The starting design is a 65-residue minibinder that lays two helices against a ketosteroid isomerase-related protein from Chitinophaga. All structures and binding effects described here are computed, and none has been measured.

Target sequence: MSNVWKSIQDIYLALEQGNIGKIMTLIEEDTLFMLDKPLGGTYRGREGLLLLIGRFYQGGSRVSKHIVQMVSQDDRVMVSGCTEVLVNGEVIGEVPFADVWIVEDGRIVEVQLYCLDTALVSKCFL

Starting binder sequence: SKEEFLRRFRRYVKIFKDLIEKLKEEGDEEAKNIENLLKIFREGAKKEAKEEFGDDLDDFDFDKV

Backbone model:
Amino acid sequence: MSNVWKSIQDIYLALEQGNIGKIMTLIEEDTLFMLDKPLGGTYRGREGLLLLIGRFYQGGSRVSKHIVQMVSQDDRVMVSGCTEVLVNGEVIGEVPFADVWIVEDGRIVEVQLYCLDTALVSKCFL
Amino acid sequence: SKEEFLRRFRRYVKIFKDLIEKLKEEGDEEAKNIENLLKIFREGAKKEAKEEFGDDLDDFDFDKV
């Protein structure tokens, strides 16, 4: 099992734990985060990561992604599951997600973030 | 090591602070979101320090960096 496979799993666990520092250690300064519409945007490196997480943590909310399936093929690791939105420890929304991680030379170079319920995302993160 | 942990912590706090400063200079309300993340990051660092080094870092002020 590659170090990248474990690193990706650790990113989701760190997000669940609110461990931002761990996520920052697991990505690189040239890592690209591409967020699907309607939120949109391309974010780069650790600053980009902070901006991205900040959009989802605004208003005191948190997000946690629960992996349902994770598969690897060629230079890609595909992860799907459910994103829970929490405010004051209470789940107020759930959004299915799919993330496509692109790996080159054992490094995470890009992740494409897909939110599979754009109406719910618009209501939760406006 | 404890020294490497604290060096990384200071480096990451600088990333947060530089981003907050840029956003404030632009009048961007996202600065509040990053300030909240920095609070979460500091609390996480305190927890990690306890788990990895026990009480050895109890005298370090993670909130003053």

On binder helix 1, Tyr12, Ile15 and Phe16 cover the area around target Met24, Thr25, Arg46 and Leu50. Further along, binder Leu19 and Leu23 meet target Leu51, and binder Lys22 forms a salt bridge with target Glu47. On helix 2, Ile34, Leu37, Ile40 and Phe41 cover a largely nonpolar surface that includes target Ile20, Gly21, Leu50 and Tyr57, while binder Asn33 hydrogen-bonds to the backbone of target Gly54.

Every edit is made in the binder, and each variant is compared with the parent sequence, the best design up to that point.

## Variant 1: position 16

Changing phenylalanine 16 to valine is predicted to weaken binding greatly. The ring on helix 1 lies against target Met24 and Leu50, and with valine the binder has no reliable placement. The short side chain probably cannot fill this hydrophobic space.

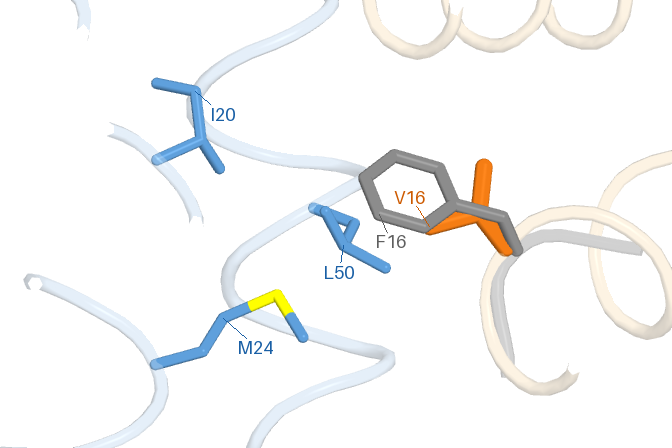
Phenylalanine 16 to valine near target Ile20, Met24 and Leu50, with the old side chain gray, the new one orange and target residues blue. Here and below, any dashes link polar atoms that lie close in one sampled model; a bond that most other predictions lack is treated as absent in the text.

## Variant 2: position 19

With leucine 19 to methionine, predicted affinity falls. Methionine meets the same target residues, Glu47, Leu50 and Leu51, but binder Ile15 loses target Arg46 and the Lys22 salt bridge disappears. The longer, unbranched chain may seat helix 1 differently.

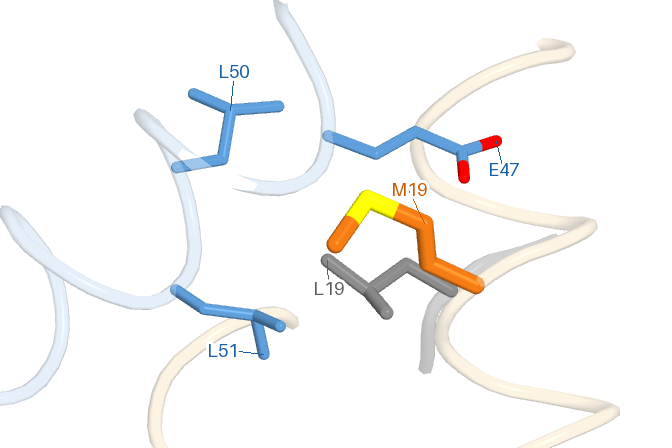
Leucine 19 to methionine beside target Glu47, Leu50 and Leu51.

## Variant 3: position 39

Lysine 39 to arginine is predicted to be beneficial. Neither side chain makes a lasting contact with the target from this helix 2 position, so the contacts do not explain the gain. Arg39 joins the parent sequence.

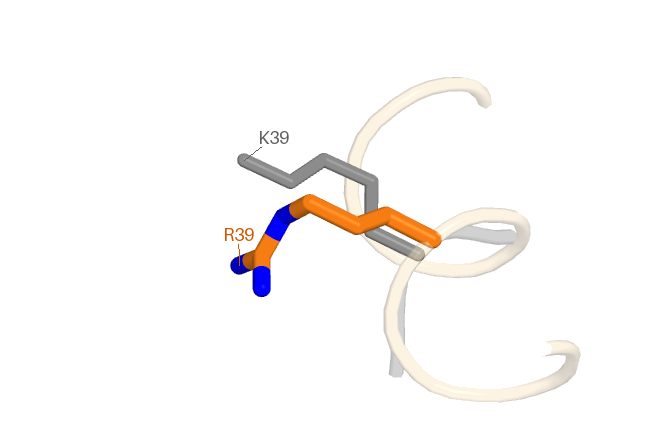
Lysine 39 to arginine, with no target residue near enough to draw.

## Variant 4: positions 19 and 37

Leucine 19 to arginine with leucine 37 to tyrosine ranks far worse, and the binder's placement becomes uncertain. Both leucines touch target Leu50, and Leu37 also reaches target Ile20, Ile53, Gly54 and Tyr57. A charge or a bulky ring could each disturb this nonpolar patch.

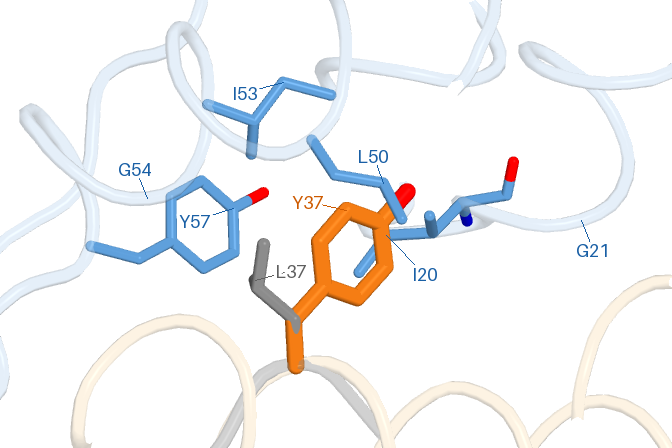
Leucine 37 to tyrosine, overlaid on the parent's pose, with target Ile20, Leu50, Ile53 and Tyr57.

## Variant 5: position 8

Arginine 8 to leucine is predicted to weaken binding. Arginine rests against target Thr25, which leucine only grazes, perhaps for lack of reach. Binder Tyr12 trades its packing against Thr25 for a hydrogen bond, which apparently does not compensate.

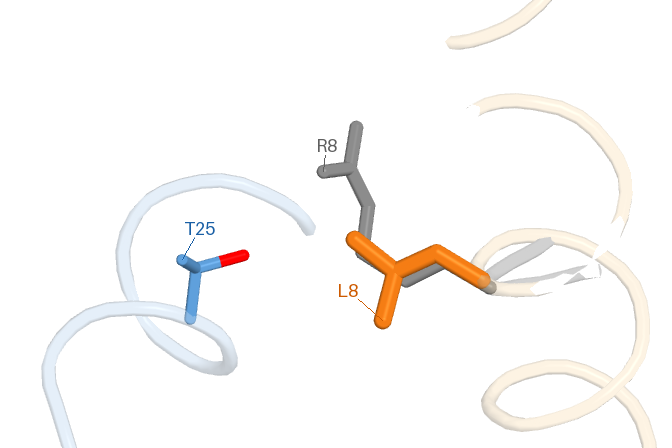
Arginine 8 to leucine next to target Thr25.

## Variant 6: positions 12 and 33

Combining tyrosine 12 to aspartate with asparagine 33 to valine lowers predicted affinity sharply. Aspartate keeps target Met24 but loses Thr25 and Arg46. Valine still touches target Gly54, but its side chain cannot hydrogen-bond and no longer meets Gln58. Binder Phe16, Ile34 and Ile40 also lose contacts, suggesting that both helices loosen.

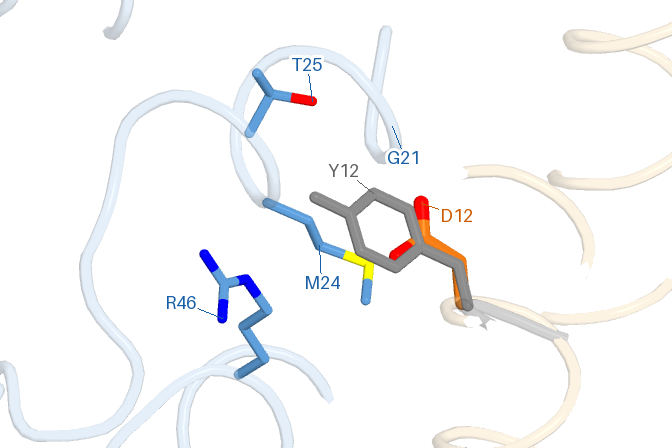
Tyrosine 12 to aspartate near target Met24, Thr25 and Arg46.

## Variant 7: position 15

The isoleucine 15 to valine variant ranks much worse. In the parent, isoleucine touches target Met24 and Arg46, whereas valine, one carbon smaller, keeps only Met24. The lost reach may contribute to the drop.

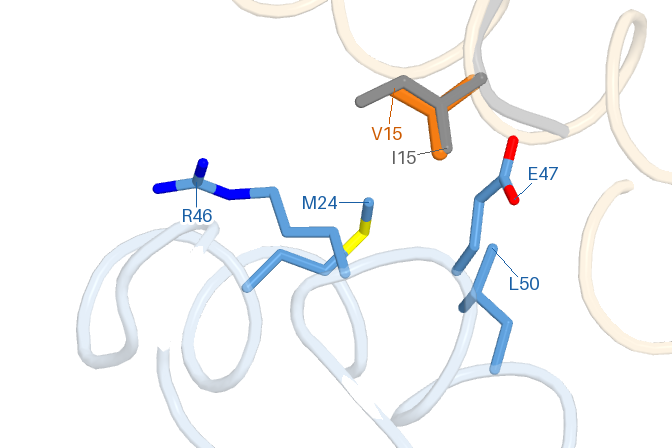
Isoleucine 15 to valine among target Met24, Arg46, Glu47 and Leu50.

## Variant 8: positions 12 and 33

Tyrosine 12 to glutamate plus asparagine 33 to serine is predicted to be strongly deleterious. Glutamate retains only target Met24 and forms no salt bridge with Arg46, despite their opposite charges. Serine, though polar, loses the hydrogen bond to target Gly54 and the contact with Gln58. Either loss could matter.

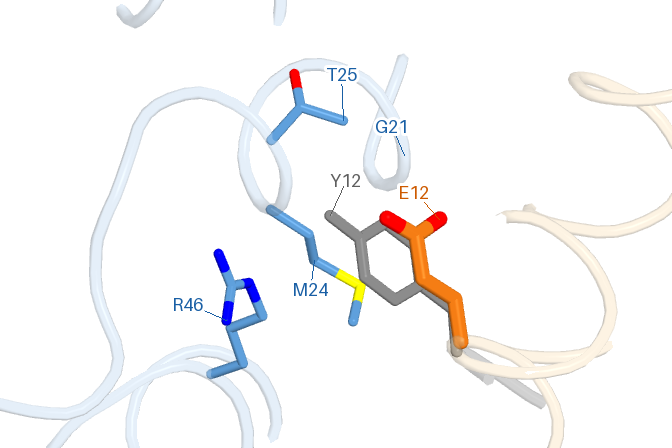
Tyrosine 12 to glutamate near target Met24, Thr25 and Arg46.

## Variant 9: positions 15 and 16

Predicted affinity falls steeply with isoleucine 15 to glutamate and phenylalanine 16 to tyrosine. No dependable binding arrangement emerges. Both parent residues lie against target Met24, where an added charge or hydroxyl may be costly to bury.

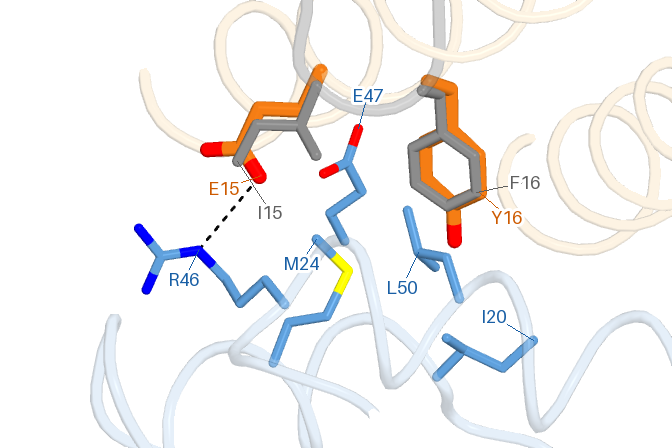
Isoleucine 15 to glutamate and phenylalanine 16 to tyrosine by target Met24, Arg46 and Leu50.

## Variant 10: position 41

Phenylalanine 41 to methionine is predicted to weaken binding substantially, leaving the pose unresolved. The helix 2 ring lies over target Gly21. Glycine has no side chain, so a flat ring can approach its backbone closely, a fit that flexible methionine may not reproduce.

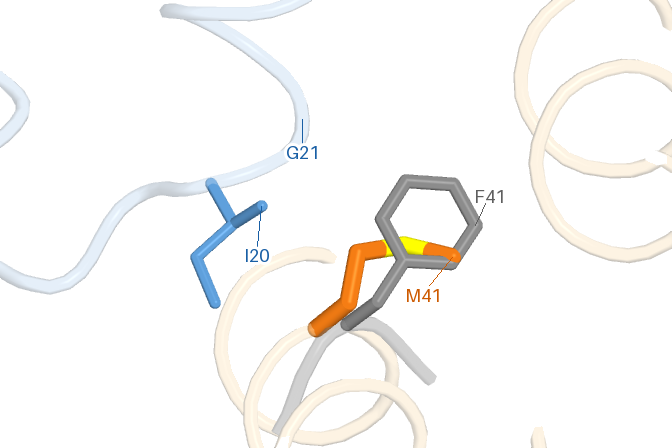
Phenylalanine 41 to methionine beside target Ile20 and Gly21.

## Variant 11: positions 15 and 37

Isoleucine 15 to proline with leucine 37 to valine is predicted to be roughly neutral. However, the binder adopts a different pose, with proline against target Gln73 and Arg76 and valine against target Gln69, Val71 and Met78. The result therefore does not show that the original site tolerates either edit, particularly proline, which tends to disrupt helices. The parent sequence stays.

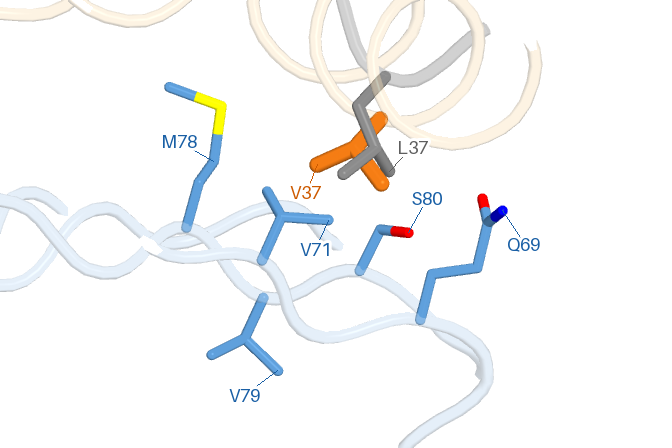
Leucine 37 to valine, with the old binder overlaid on the new pose, near target Gln69, Val71 and Met78.

## Variant 12: positions 40 and 44

Isoleucine 40 to methionine with glycine 44 to asparagine is predicted to strengthen binding. Methionine keeps the contacts with target Ile20 and Tyr57. Where glycine had no steady contact, asparagine hydrogen-bonds to the backbone of target Gly18. Binder Glu48 gains a hydrogen bond to target Asn19, although binder Leu37 loses target Gly54.

Helix 2 now engages a target loop, which plausibly explains the gain, but the two edits cannot be credited separately. Both join Arg39 in the parent sequence.

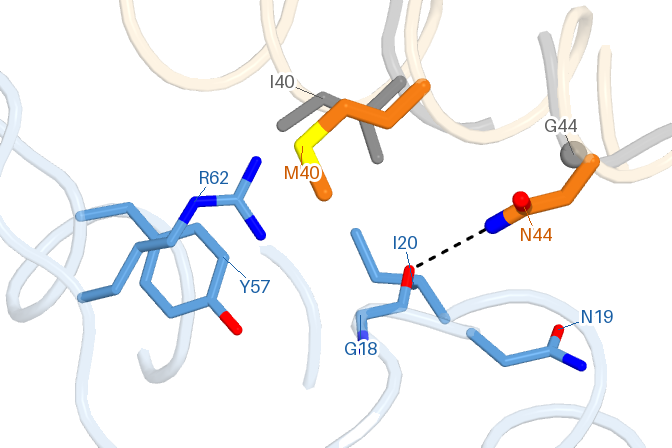
Isoleucine 40 to methionine and glycine 44 to asparagine near target Gly18, Asn19, Ile20 and Tyr57.

## Variant 13: position 15

Isoleucine 15 to glycine ranks far worse, with no trustworthy pose. Glycine removes the side chain that meets target Met24 and Arg46, and may also destabilize helix 1.

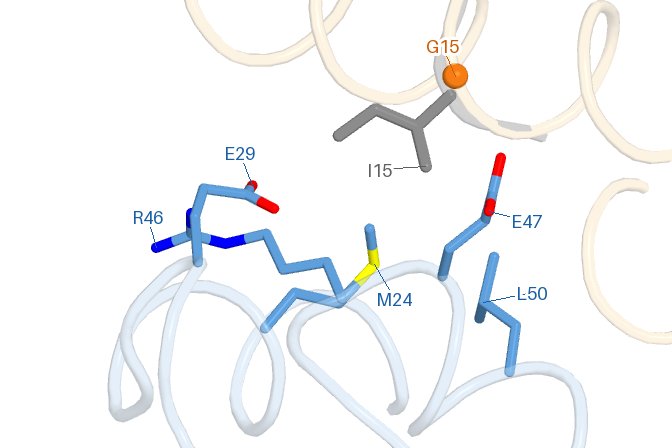
Isoleucine 15 to glycine, overlaid on the parent's pose, near target Met24, Arg46 and Leu50.

## Variant 14: positions 12 and 22

Tyrosine 12 to asparagine with lysine 22 to arginine is predicted to be deleterious. Asparagine keeps target Met24 but loses Thr25 and Arg46. Arginine preserves the salt bridge to target Glu47, and binder Leu37 regains target Gly54. The missing ring is the likelier cause.

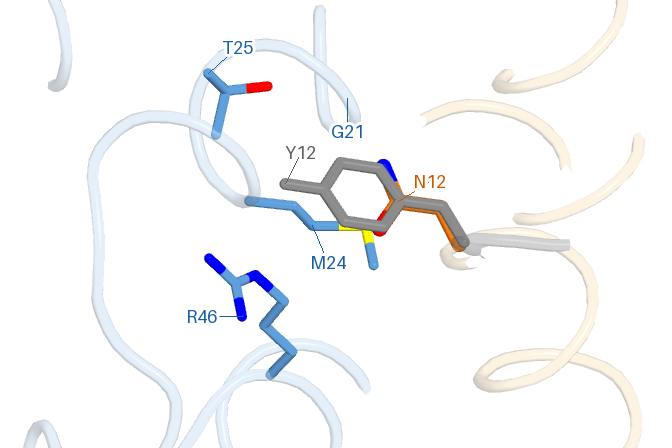
Tyrosine 12 to asparagine near target Met24, Thr25 and Arg46.

## Variant 15: positions 36 and 41

With asparagine 36 to glutamate and phenylalanine 41 to leucine, predicted affinity drops heavily. Position 36 has no stable target contact before or after. Leucine only brushes target Ile20 and Gly21, and binder Tyr12 and Ile15 both lose target Arg46. This fits a need for the ring at 41, though the glutamate may contribute.

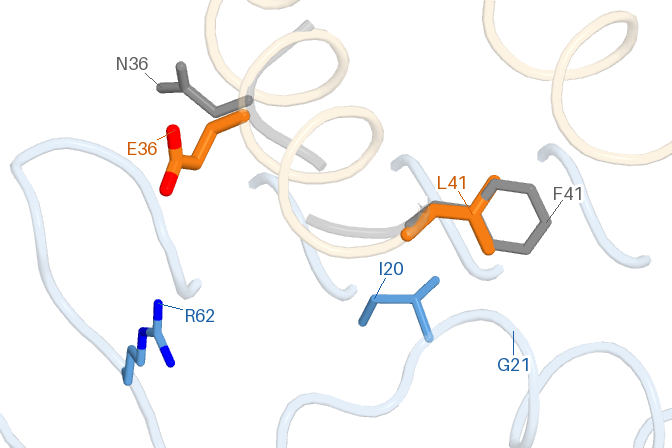
Asparagine 36 to glutamate and phenylalanine 41 to leucine with target Ile20, Gly21 and Arg62.

## Variant 16: positions 12 and 33

Tyrosine 12 to glutamate with asparagine 33 to valine ranks much worse, and the binder cannot be placed with confidence. The edits remove both the ring spanning target Met24, Thr25 and Arg46 and the amide that bonds to target Gly54. The extended helix 2 interface apparently cannot offset this.

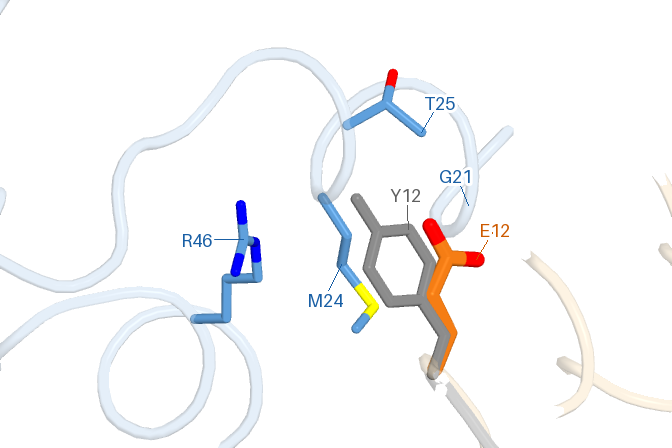
Tyrosine 12 to glutamate beside target Gly21, Met24, Thr25 and Arg46.

## Variant 17: position 12

Tyrosine 12 to phenylalanine is predicted to weaken binding. The ring keeps target Met24, Thr25 and Arg46 and adds Gly21, so lost contacts do not account for the result. The hydroxyl seems to help, although it shows no hydrogen bond to the target in the parent.

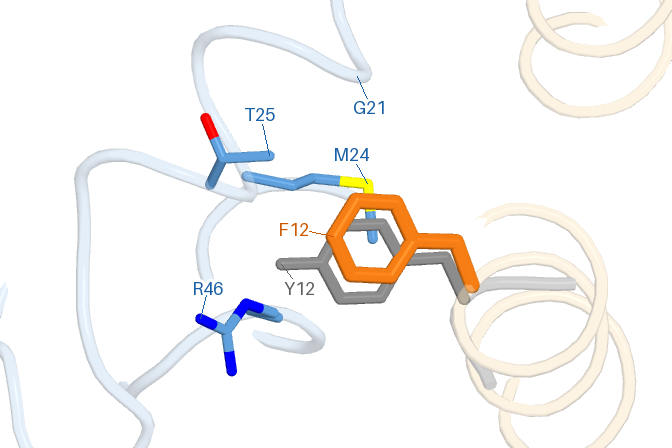
Tyrosine 12 to phenylalanine among target Gly21, Met24, Thr25 and Arg46.

## Variant 18: positions 15 and 45

Predicted affinity falls for isoleucine 15 to valine with alanine 45 to phenylalanine. Valine here touches both target Met24 and Arg46, and neither residue at 45 settles against the target, so the contacts offer no clear cause. The drop is milder than in variant 7, but the parent also differs, so Phe45 cannot be credited.

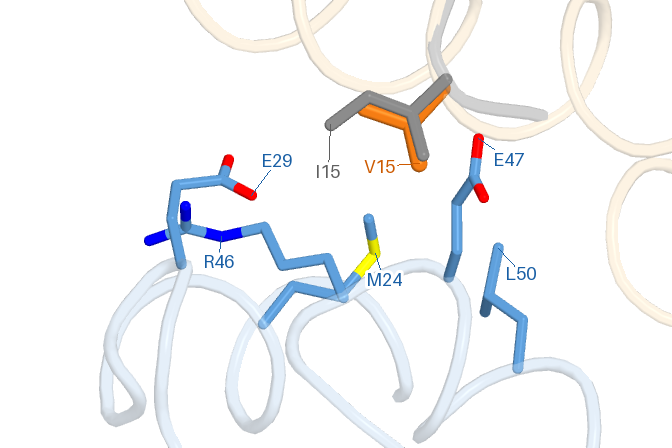
Isoleucine 15 to valine near target Met24, Arg46, Glu47 and Leu50.

## Variant 19: position 22

Lysine 22 to arginine is predicted to be neutral and is not carried forward. Either positive side chain forms the salt bridge with target Glu47. This supports attributing the loss in variant 14 to the edit at position 12.

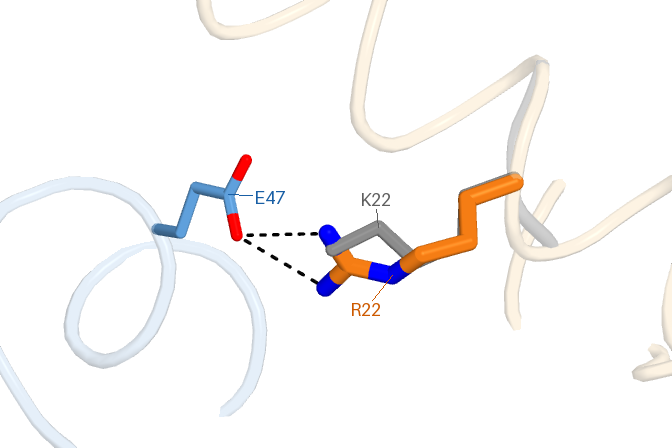
Lysine 22 to arginine opposite target Glu47.

## Final design and target preferences

The best design is variant 12, carrying lysine 39 to arginine, isoleucine 40 to methionine and glycine 44 to asparagine. It ranks far better than the start, and its interface is predicted with confidence.

Final binder sequence: SKEEFLRRFRRYVKIFKDLIEKLKEEGDEEAKNIENLLRMFRENAKKEAKEEFGDDLDDFDFDKV

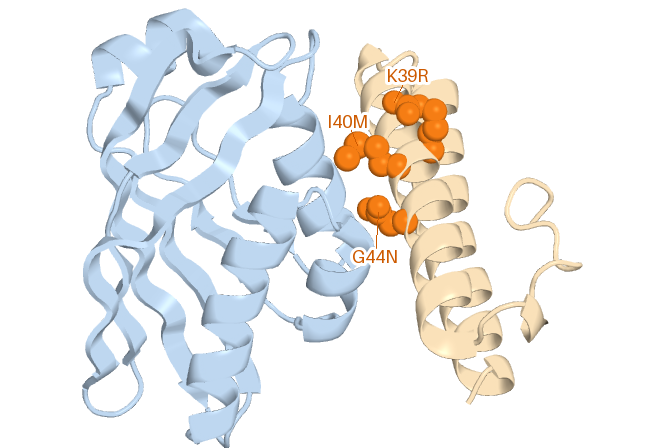
The final complex, with the target pale blue, the binder pale orange and side chains changed from the start as orange spheres.

The predictions favor a closely fitted hydrophobic center. On the binder, that means phenylalanine at 16 against target Met24 and Leu50, phenylalanine at 41 over target Gly21, tyrosine at 12, isoleucine at 15 and leucine at 19. Leu37 and Asn33 also look worth keeping, although they are only changed alongside other edits.

Around that center, the favored binder has arginine at 8 beside target Thr25 and either lysine or arginine at 22 for target Glu47. Met40 and Asn44 are favored as a pair, with Asn44 and Glu48 hydrogen-bonding to the target loop at Gly18 and Asn19. Arg39 is preferred without an evident contact.

The predictions argue against shrinking the central side chains, putting charges in their place, or replacing the aromatic rings. At this site, even conservative swaps at binder positions 12, 15 and 19 lower predicted affinity.